Tuning a nanobody against a VRR-NUC domain

A lone histidine sat on a loop at this binding site, beside a strand lysine and a helical face carrying both charged and hydrophobic side chains. The target was a bacterial VRR-NUC domain-containing protein, and the binder a nanobody of 119 residues. All structures here came from models, and the effects on binding were predicted by evaluating those modelled interfaces, with nothing measured.

Target sequence: MRERDIQALIKQYLQLKGWFVVKIHQSLGSYRGIADLYALKDGEHVWIEVKTPKGRTSKYQERFKEEIESHGGRYIVARGIEDLQKAGL

Starting nanobody: QVQLVESGGGLVQAGGSLRLSCGASGTIDGIESWGWYRQASGKQRELVASITRSDIALYADSVKGRFTISRDNAKNTVYLQMNSLKPEDTAVYYCKAEDDDEGYDRNYWGQGTQVTVSS

Predicted complex (target, then binder):
Amino acid sequence: MRERDIQALIKQYLQLKGWFVVKIHQSLGSYRGIADLYALKDGEHVWIEVKTPKGRTSKYQERFKEEIESHGGRYIVARGIEDLQKAGL
Amino acid sequence: QVQLVESGGGLVQAGGSLRLSCGASGTIDGIESWGWYRQASGKQRELVASITRSDIALYADSVKGRFTISRDNAKNTVYLQMNSLKPEDTAVYYCKAEDDDEGYDRNYWGQGTQVTVSS
Repeated sequence: MRERDIQALIKQYLQLKGWFVVKIHQSLGSYRGIADLYALKDGEHVWIEVKTPKGRTSKYQERFKEEIESHGGRYIVARGIEDLQKAGL
Repeated sequence: QVQLVESGGGLVQAGGSLRLSCGASGTIDGIESWGWYRQASGKQRELVASITRSDIALYADSVKGRFTISRDNAKNTVYLQMNSLKPEDTAVYYCKAEDDDEGYDRNYWGQGTQVTVSS
């Protein structure tokens, strides 16, 4: 299953659970390593990086994760719906 | 550009079945997912079933085991088979197609079709 297929699945799952989900389209002006999805529900914010089962996070993605978490945000690396469920989503 | 037209709604007795169709016109090559939403009077629109281009289907808990979403790529049509219908399934049902092309997100909606389930 390709990464874009996993991303579509995760987005649909979160939408079914009542989240407002936005796909982040990277461009030259984007924050380097920005996550693939942003989700909002009842004031709760979650950034989601989507990976294939064997995919690794880059150093830029790890830096973005650190910036989000150091500011009290929530960041999840998801390879499927199970990772969201384990995180309580 | 994609245009969506729903059909198959109507009045049915509780316990009955309906099959909704969503025909697409235009170029659908970029569509990544399809969904059926419903909106009951005075309520927010809610997603009830979705299917990806890999044919993975997801359902809201309220319709699991009763509703089935499917695709026919040859006809550019998405279906919602609704079985064991309940009065609480009464709503306007909308088809949605999501195109996730690089640079642009495009969401296409149908006009809706009324489903009324009488007790």

Residues were numbered sequentially along each chain, without an antibody numbering scheme. Each round applied replacements to the baseline, the best nanobody so far. Initially, its CDR1 met target Arg4 and Gln12, its CDR2 lay along the helical face, its framework Leu47 touched target Gln15 and Leu16, and its acidic CDR3 reached target Lys11, Lys23 and His25.

The first round replaced Arg53 with Trp in CDR2 and Glu102 with Asn in CDR3, and predicted affinity decreased sharply. Arg53 had stood near the like charges of target Arg2 and Arg4, while Glu102 only grazed target His25. Removing that apparent repulsion was not enough, and the variant could not be placed reliably.

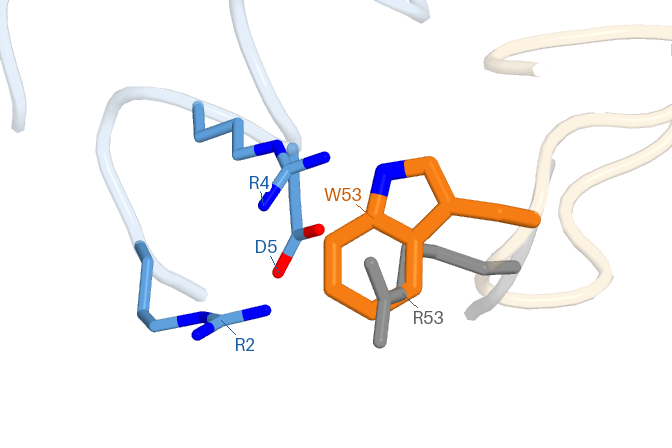
Arg53 to Trp beside target Arg2, Arg4 and Asp5, with the old side chain gray, the new one orange and target residues blue. Only one of the repeated predictions is pictured each time, with dashes for its possible hydrogen bonds; the text goes by what most predictions agree on, which may be fewer bonds.

Round two combined Ile51 to Asn, Glu98 to Gln and Asp100 to Glu, and was expected to reduce affinity. Ile51 had hardly touched the target, but the two CDR3 acids had formed salt bridges with target Lys11 and Lys23, respectively. Neutralizing one and lengthening the other may have disturbed these pairs, though no dependable pose emerged to show it.

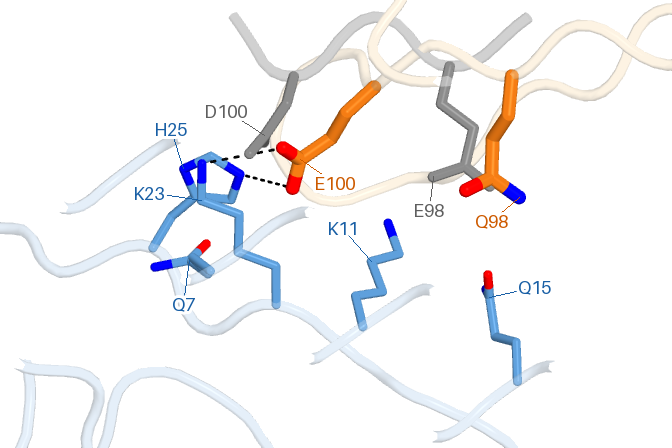
Asp100 to Glu and Glu98 to Gln near target Lys11, Lys23 and His25.

With Ser50 to Asn, Ile51 to Gly and Thr52 to Ser, all in CDR2, the modelled interaction got much weaker. Ser50 had hydrogen-bonded to target Gln12, which the other two merely brushed. The new binding geometry was uncertain; a longer side chain at 50 could have crowded the glutamine, or glycine could have loosened the loop.

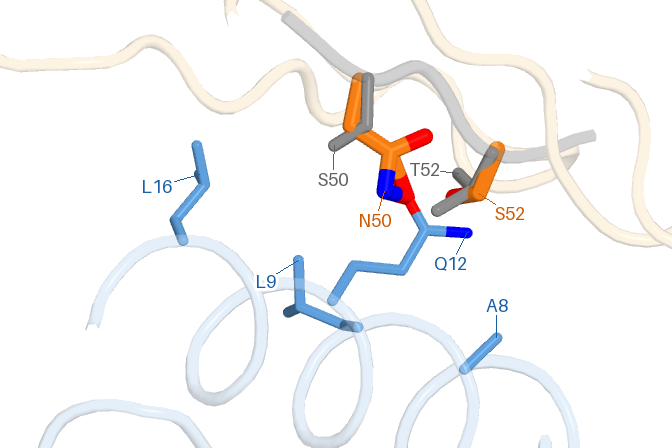
Ser50 to Asn and Thr52 to Ser near target Ala8, Leu9 and Gln12.

Next came Ile51 to Ser and Tyr59 to Trp in CDR2, a pair predicted to be harmful. The original residues had only skimmed target Gln12 and Leu16, so contacts did not explain the result or the lack of a reliable pose. Ile51 may instead have supported the nanobody's own fold.

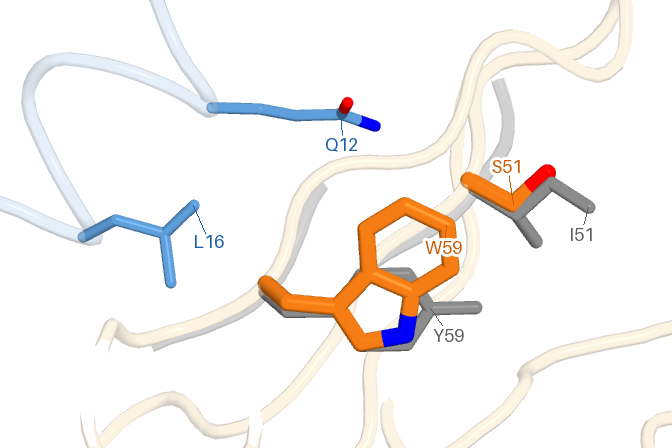
Ile51 to Ser and Tyr59 to Trp beside target Gln12 and Leu16.

In round five, Glu98 to Tyr and Asp101 to Asn were predicted to be very damaging. Glu98 had paired with target Lys11, and Asp101 had lain at the fringe of target His25. The model found no convincing placement, perhaps because CDR3 had lost two negative charges opposite a lysine-bearing surface.

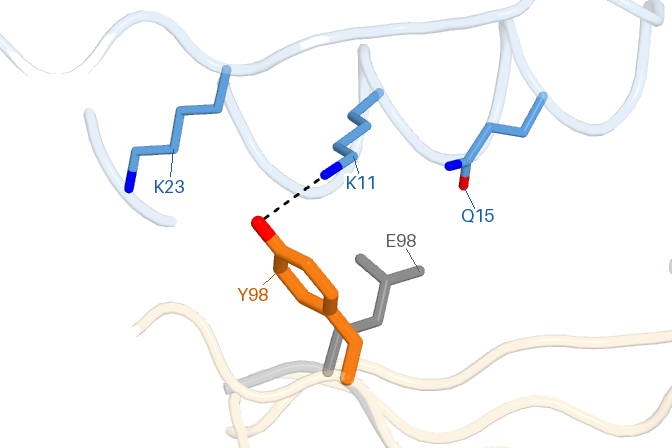
Glu98 to Tyr among target Lys11, Gln15 and Lys23.

Replacing Glu32 with Ala in CDR1 and Arg53 with Tyr lowered predicted affinity. Glu32 had rested on target Arg4 and formed a salt bridge with it, whereas alanine scarcely reached Arg4 or Ala8. Tyrosine made only glancing contact with target Arg2 and Asp5, so neither new residue gripped this end of the helix.

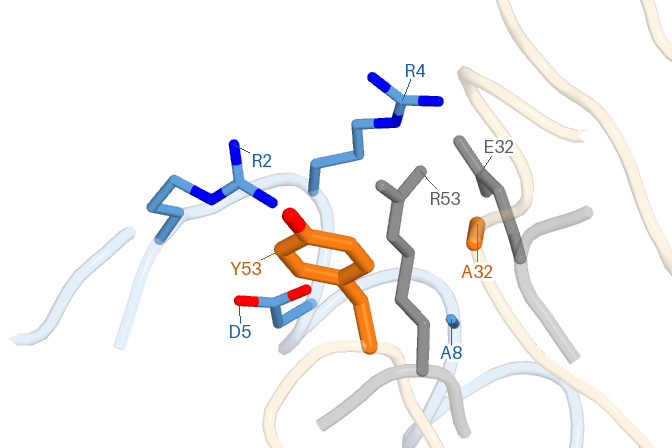
Glu32 to Ala and Arg53 to Tyr near target Arg2, Arg4, Asp5 and Ala8.

Round seven brought Ser33 to His, Glu98 to Lys and Asp105 to Tyr, and was expected to reduce affinity greatly. Ser33 had fitted against target Gln12, and Asp105 had hydrogen-bonded to target His25. No trustworthy pose resulted. Added bulk was one possible cause, and a lysine facing target Lys11 was another.

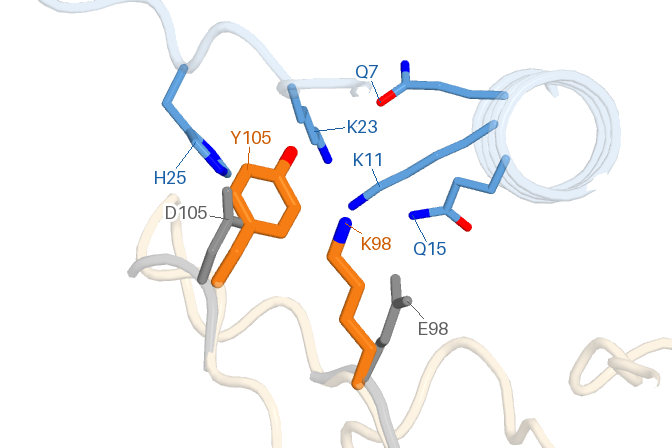
Asp105 to Tyr and Glu98 to Lys near target Lys11, Lys23 and His25, with the variant laid onto the earlier pose.

Leu58 to Ile, Tyr59 to Asp and Asp105 to Arg together made the modelled interaction far weaker. Leu58 in CDR2 had nestled among target Leu9, Gln12, Tyr13, Leu16 and Ile81. Isoleucine branches closer to the backbone and may have fitted badly, but the pose was unresolved, and the charge reversal at 105 was equally suspect.

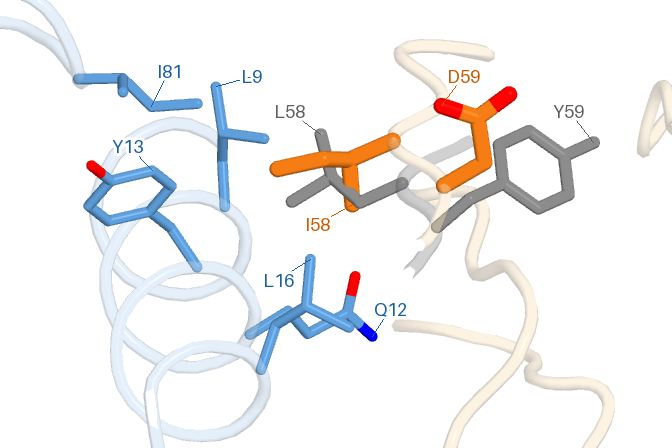
Leu58 to Ile and Tyr59 to Asp by target Leu9, Tyr13, Leu16 and Ile81.

Round nine tried Arg53 to Leu, Leu58 to Ile and Tyr59 to Phe, and predicted affinity fell steeply. The variant again lacked a credible pose. CDR3 was untouched this time, which strengthened the suspicion about isoleucine in the hydrophobic patch without isolating it.

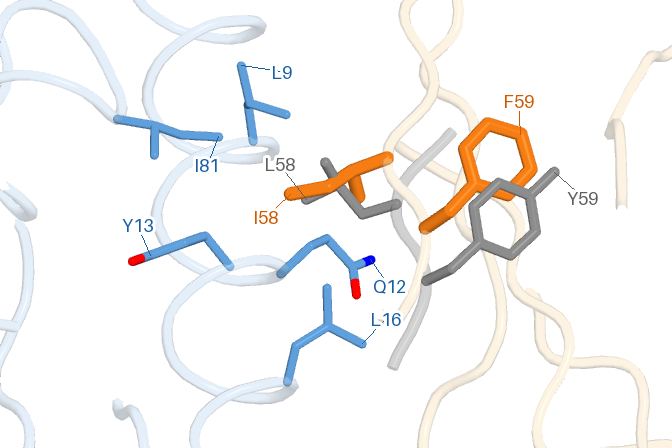
Leu58 to Ile and Tyr59 to Phe by target Leu9, Tyr13, Leu16 and Ile81.

Glu32 to Asp, Glu98 to Asp and Asp105 to Glu were jointly predicted to be tolerated, leaving the baseline in place. Asp32 kept the salt bridge with target Arg4. The shorter Asp98 lost its hold on target Lys11, but Glu105 left His25 and paired with that lysine instead. One acid apparently covered for another, although Leu47 slipped off target Gln15.

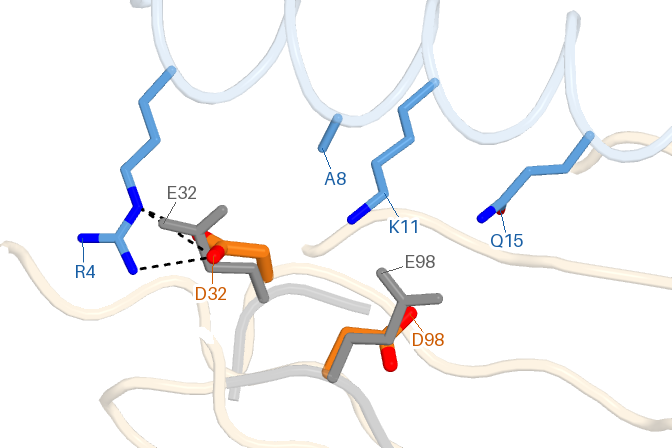
Glu32 to Asp and Glu98 to Asp near target Arg4, Lys11 and Gln15.

Round eleven combined Glu32 to Thr, Ser33 to Ala and Gly103 to Tyr, and was expected to enhance affinity greatly. Thr32 still lay against target Arg4, without the salt bridge, and Ala33 still met target Gln12. Tyr103, like the glycine, hardly touched target His25. The new bonds appeared elsewhere: Arg53 paired with target Asp5, and the backbone of Glu102 hydrogen-bonded to His25. The loops may have settled into a better fit, though no single replacement could be credited. All three entered the baseline.

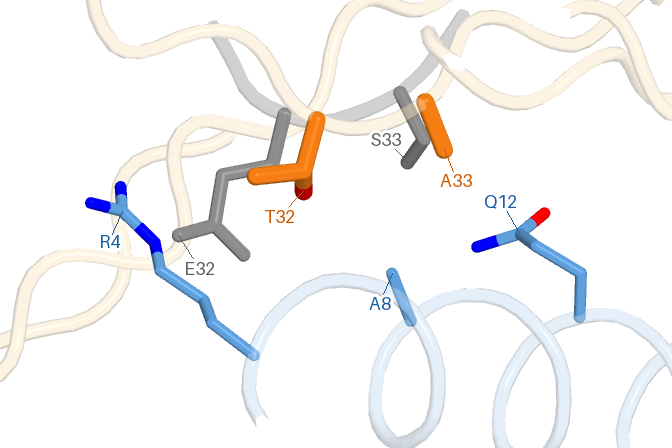
Glu32 to Thr and Ser33 to Ala beside target Arg4, Ala8 and Gln12.

On this new baseline, Arg53 to Gln and Ile56 to Leu were predicted to be harmless but were not kept. Glutamine traded the salt bridge with target Asp5 for a hydrogen bond and removed the like-charge encounter with target Arg2 and Arg4, plausibly an even exchange. Leu56 covered target Met1 and Leu9 as isoleucine had, and Thr52 gained contact with target Ala8.

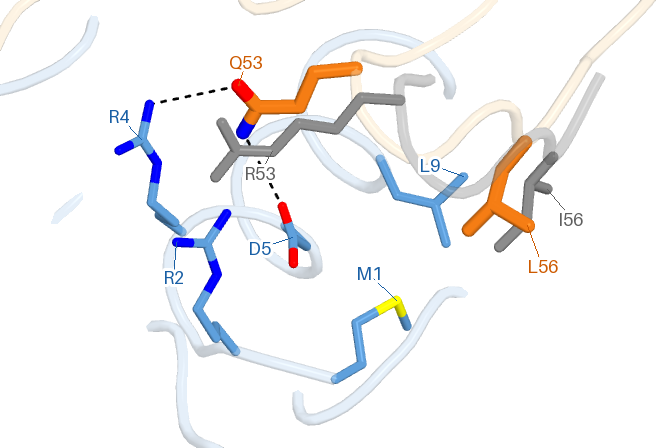
Arg53 to Gln and Ile56 to Leu near target Met1, Arg4, Asp5 and Leu9.

Gly30 to Leu in CDR1 and Glu102 to Leu left predicted affinity about the same, and the baseline stood. Their backbone hydrogen bonds, to target Arg4 and His25 respectively, disappeared, and neither leucine found a substantial contact. Those bonds therefore seemed dispensable.

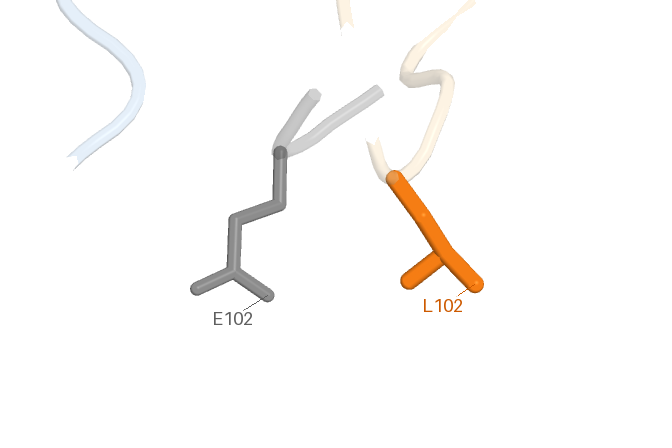
Glu102 to Leu, with the old binder laid onto the new pose and no target residue close enough to draw.

In round fourteen, Ser54 to Phe, Lys96 to Ile and Asp105 to Arg were predicted to be highly damaging. Phe54 gained packing against target Met1 and Asp5, while Ile96 lost a marginal contact with target Gln15. Arg105 gave up the hydrogen bonds to target His25 and sat near target Lys11, and the nanobody's Lys64 approached target Lys17. These repulsions probably outweighed the added packing.

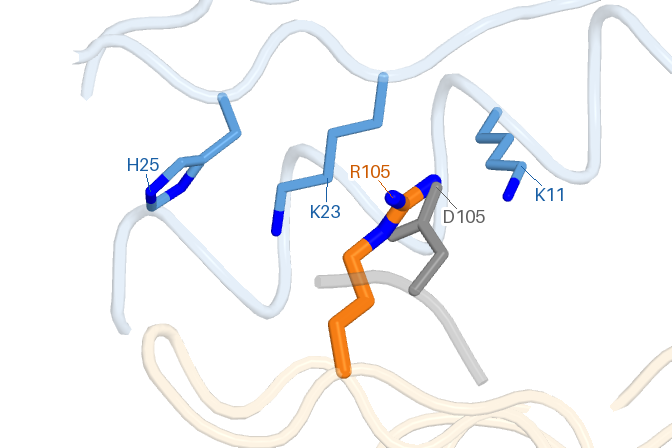
Asp105 to Arg near target Lys11, Lys23 and His25.

The modelled interaction weakened with Thr52 to Gly, Tyr103 to Asn and Asp105 to Asn. Glycine lost threonine's contact with target Leu9, and position 103 stayed peripheral. Asn105, though shaped like aspartate, no longer bonded to target His25, suggesting that charge mattered. The Arg53 bridge to target Asp5 and a Glu98 hydrogen bond to target Gln12 also vanished, while Asp101 gained a bridge to target Arg4.

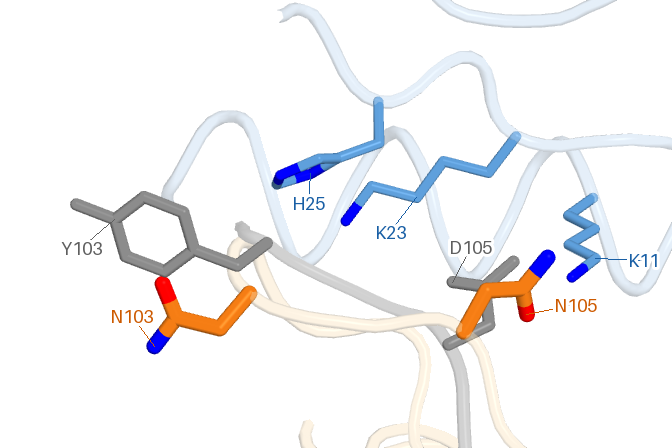
Asp105 to Asn and Tyr103 to Asn near target Lys11, Lys23 and His25.

Round sixteen introduced Leu58 to Met, Tyr103 to Trp and Asp105 to Leu, with a large decrease in predicted affinity. Methionine touched the same target residues as leucine, and tryptophan made no lasting contact. Leu105 leaned on target His25 but lost the hydrogen bonds, a plausible cost. Elsewhere, Ser50 and Ile56 gained backbone hydrogen bonds to target Gln12, while Ala33, Thr52 and Arg53 lost their holds on the helix.

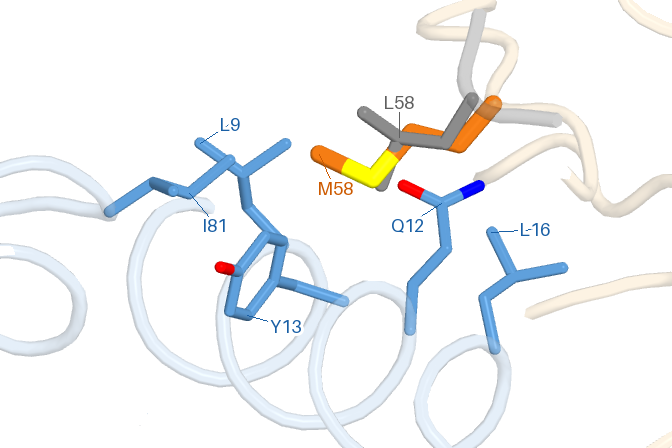
Leu58 to Met among target Leu9, Gln12, Tyr13, Leu16 and Ile81.

Leu58 to Ala with Tyr59 to Ser was predicted to be tolerated, so the baseline remained. Alanine surrendered most of the hydrophobic contact, and serine, like tyrosine, only brushed target Leu16. The helix contacts rearranged as in the previous round, and the nanobody's Asp61 gained a salt bridge with target Lys17. These new polar bonds may have compensated, so an extensive contact was not necessarily an essential one.

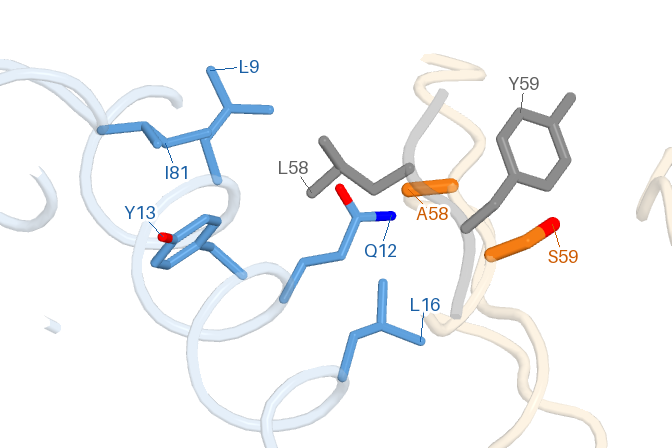
Leu58 to Ala and Tyr59 to Ser by target Leu9, Gln12 and Leu16.

For Ala33 to Phe and Leu58 to Gln, the modelled interaction got much weaker. Phe33 spread across target Ala8 and Gln12. Gln58 hydrogen-bonded to the backbone of target Leu9 but packed only against Tyr13 and Leu16. Leu47 lost target Gln15, and Glu98 lost its bond to target Gln12. The ring may have wedged the partners apart, or burying an amide in a greasy patch may have been costly.

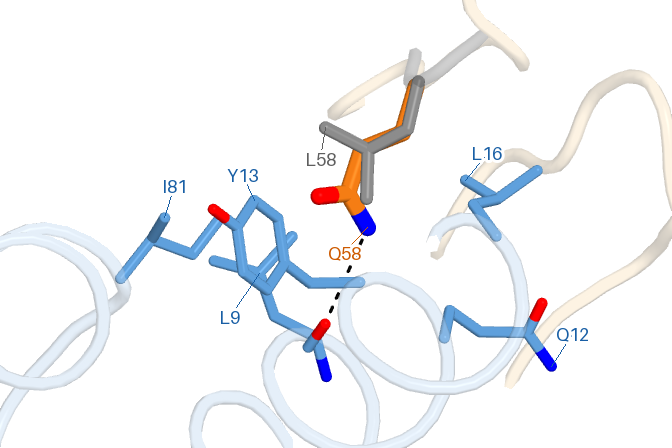
Leu58 to Gln among target Leu9, Tyr13, Leu16 and Ile81.

Round nineteen paired Ser54 to Val with Tyr104 to Gly, and predicted affinity increased. Valine packed against target Asp5, which serine had barely reached, and glycine gave up only a faint contact with target His25. A compact side chain may have filled a gap beside the helix, or glycine may have let CDR3 relax. Both were carried forward.

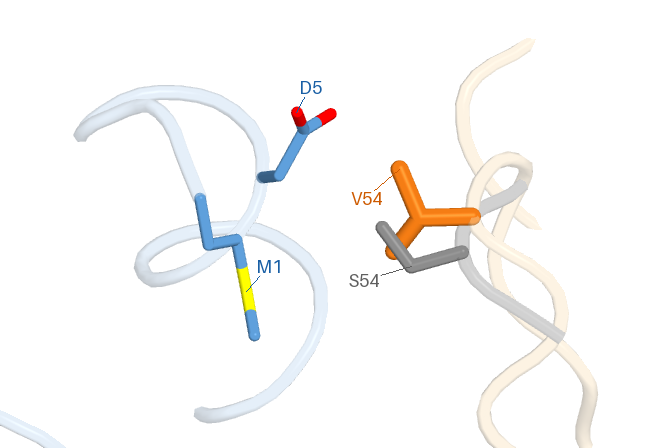
Ser54 to Val beside target Met1 and Asp5.

That variant was the best overall, with a confidently modelled interface and much higher predicted affinity than the start. It carried Thr32, Ala33, Val54, Tyr103 and Gly104.

Final nanobody: QVQLVESGGGLVQAGGSLRLSCGASGTIDGITAWGWYRQASGKQRELVASITRVDIALYADSVKGRFTISRDNAKNTVYLQMNSLKPEDTAVYYCKAEDDDEYGDRNYWGQGTQVTVSS

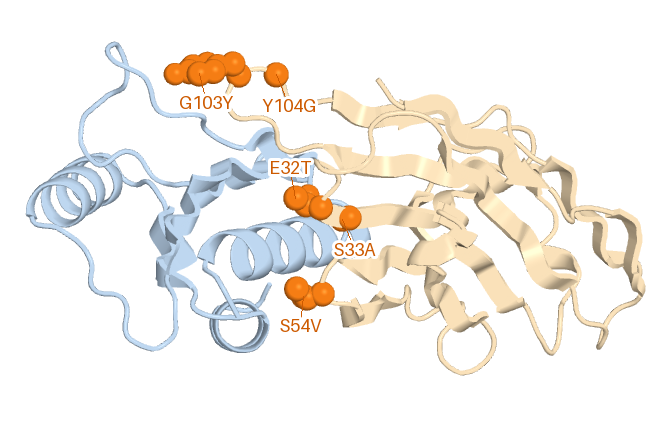
The whole final complex, with the target pale blue, the nanobody pale orange and the side chains that differ from the start as orange spheres.

Against this target, the predictions favored an acidic CDR3. Glu98 engaged target Lys11, Gln12 and Gln15, Asp100 bridged target Arg4 and Lys23, and Asp105 bonded to target His25, helped by the backbones of residues 101 and 102. Every variant lacking an acid at 98 or 105 fared worse.

Along the helix, the predictions favored small residues at 33 and 50 opposite target Gln12, a hydrogen-bond donor such as Arg or Gln at 53 for target Asp5, and compact valine beside it at 54. Leu47, Thr52, Ile or Leu at 56, and Leu58 supplied the hydrophobic contact, although alanine at 58 was tolerated alongside Ser59. Position 32 did not need a charge. Since replacements always came in groups, the cautions remained inferences: avoid positive charge facing target Lys11, rings at 33 or 53, Ile, Met or Gln at 58, and small or polar substitutes for Ile51.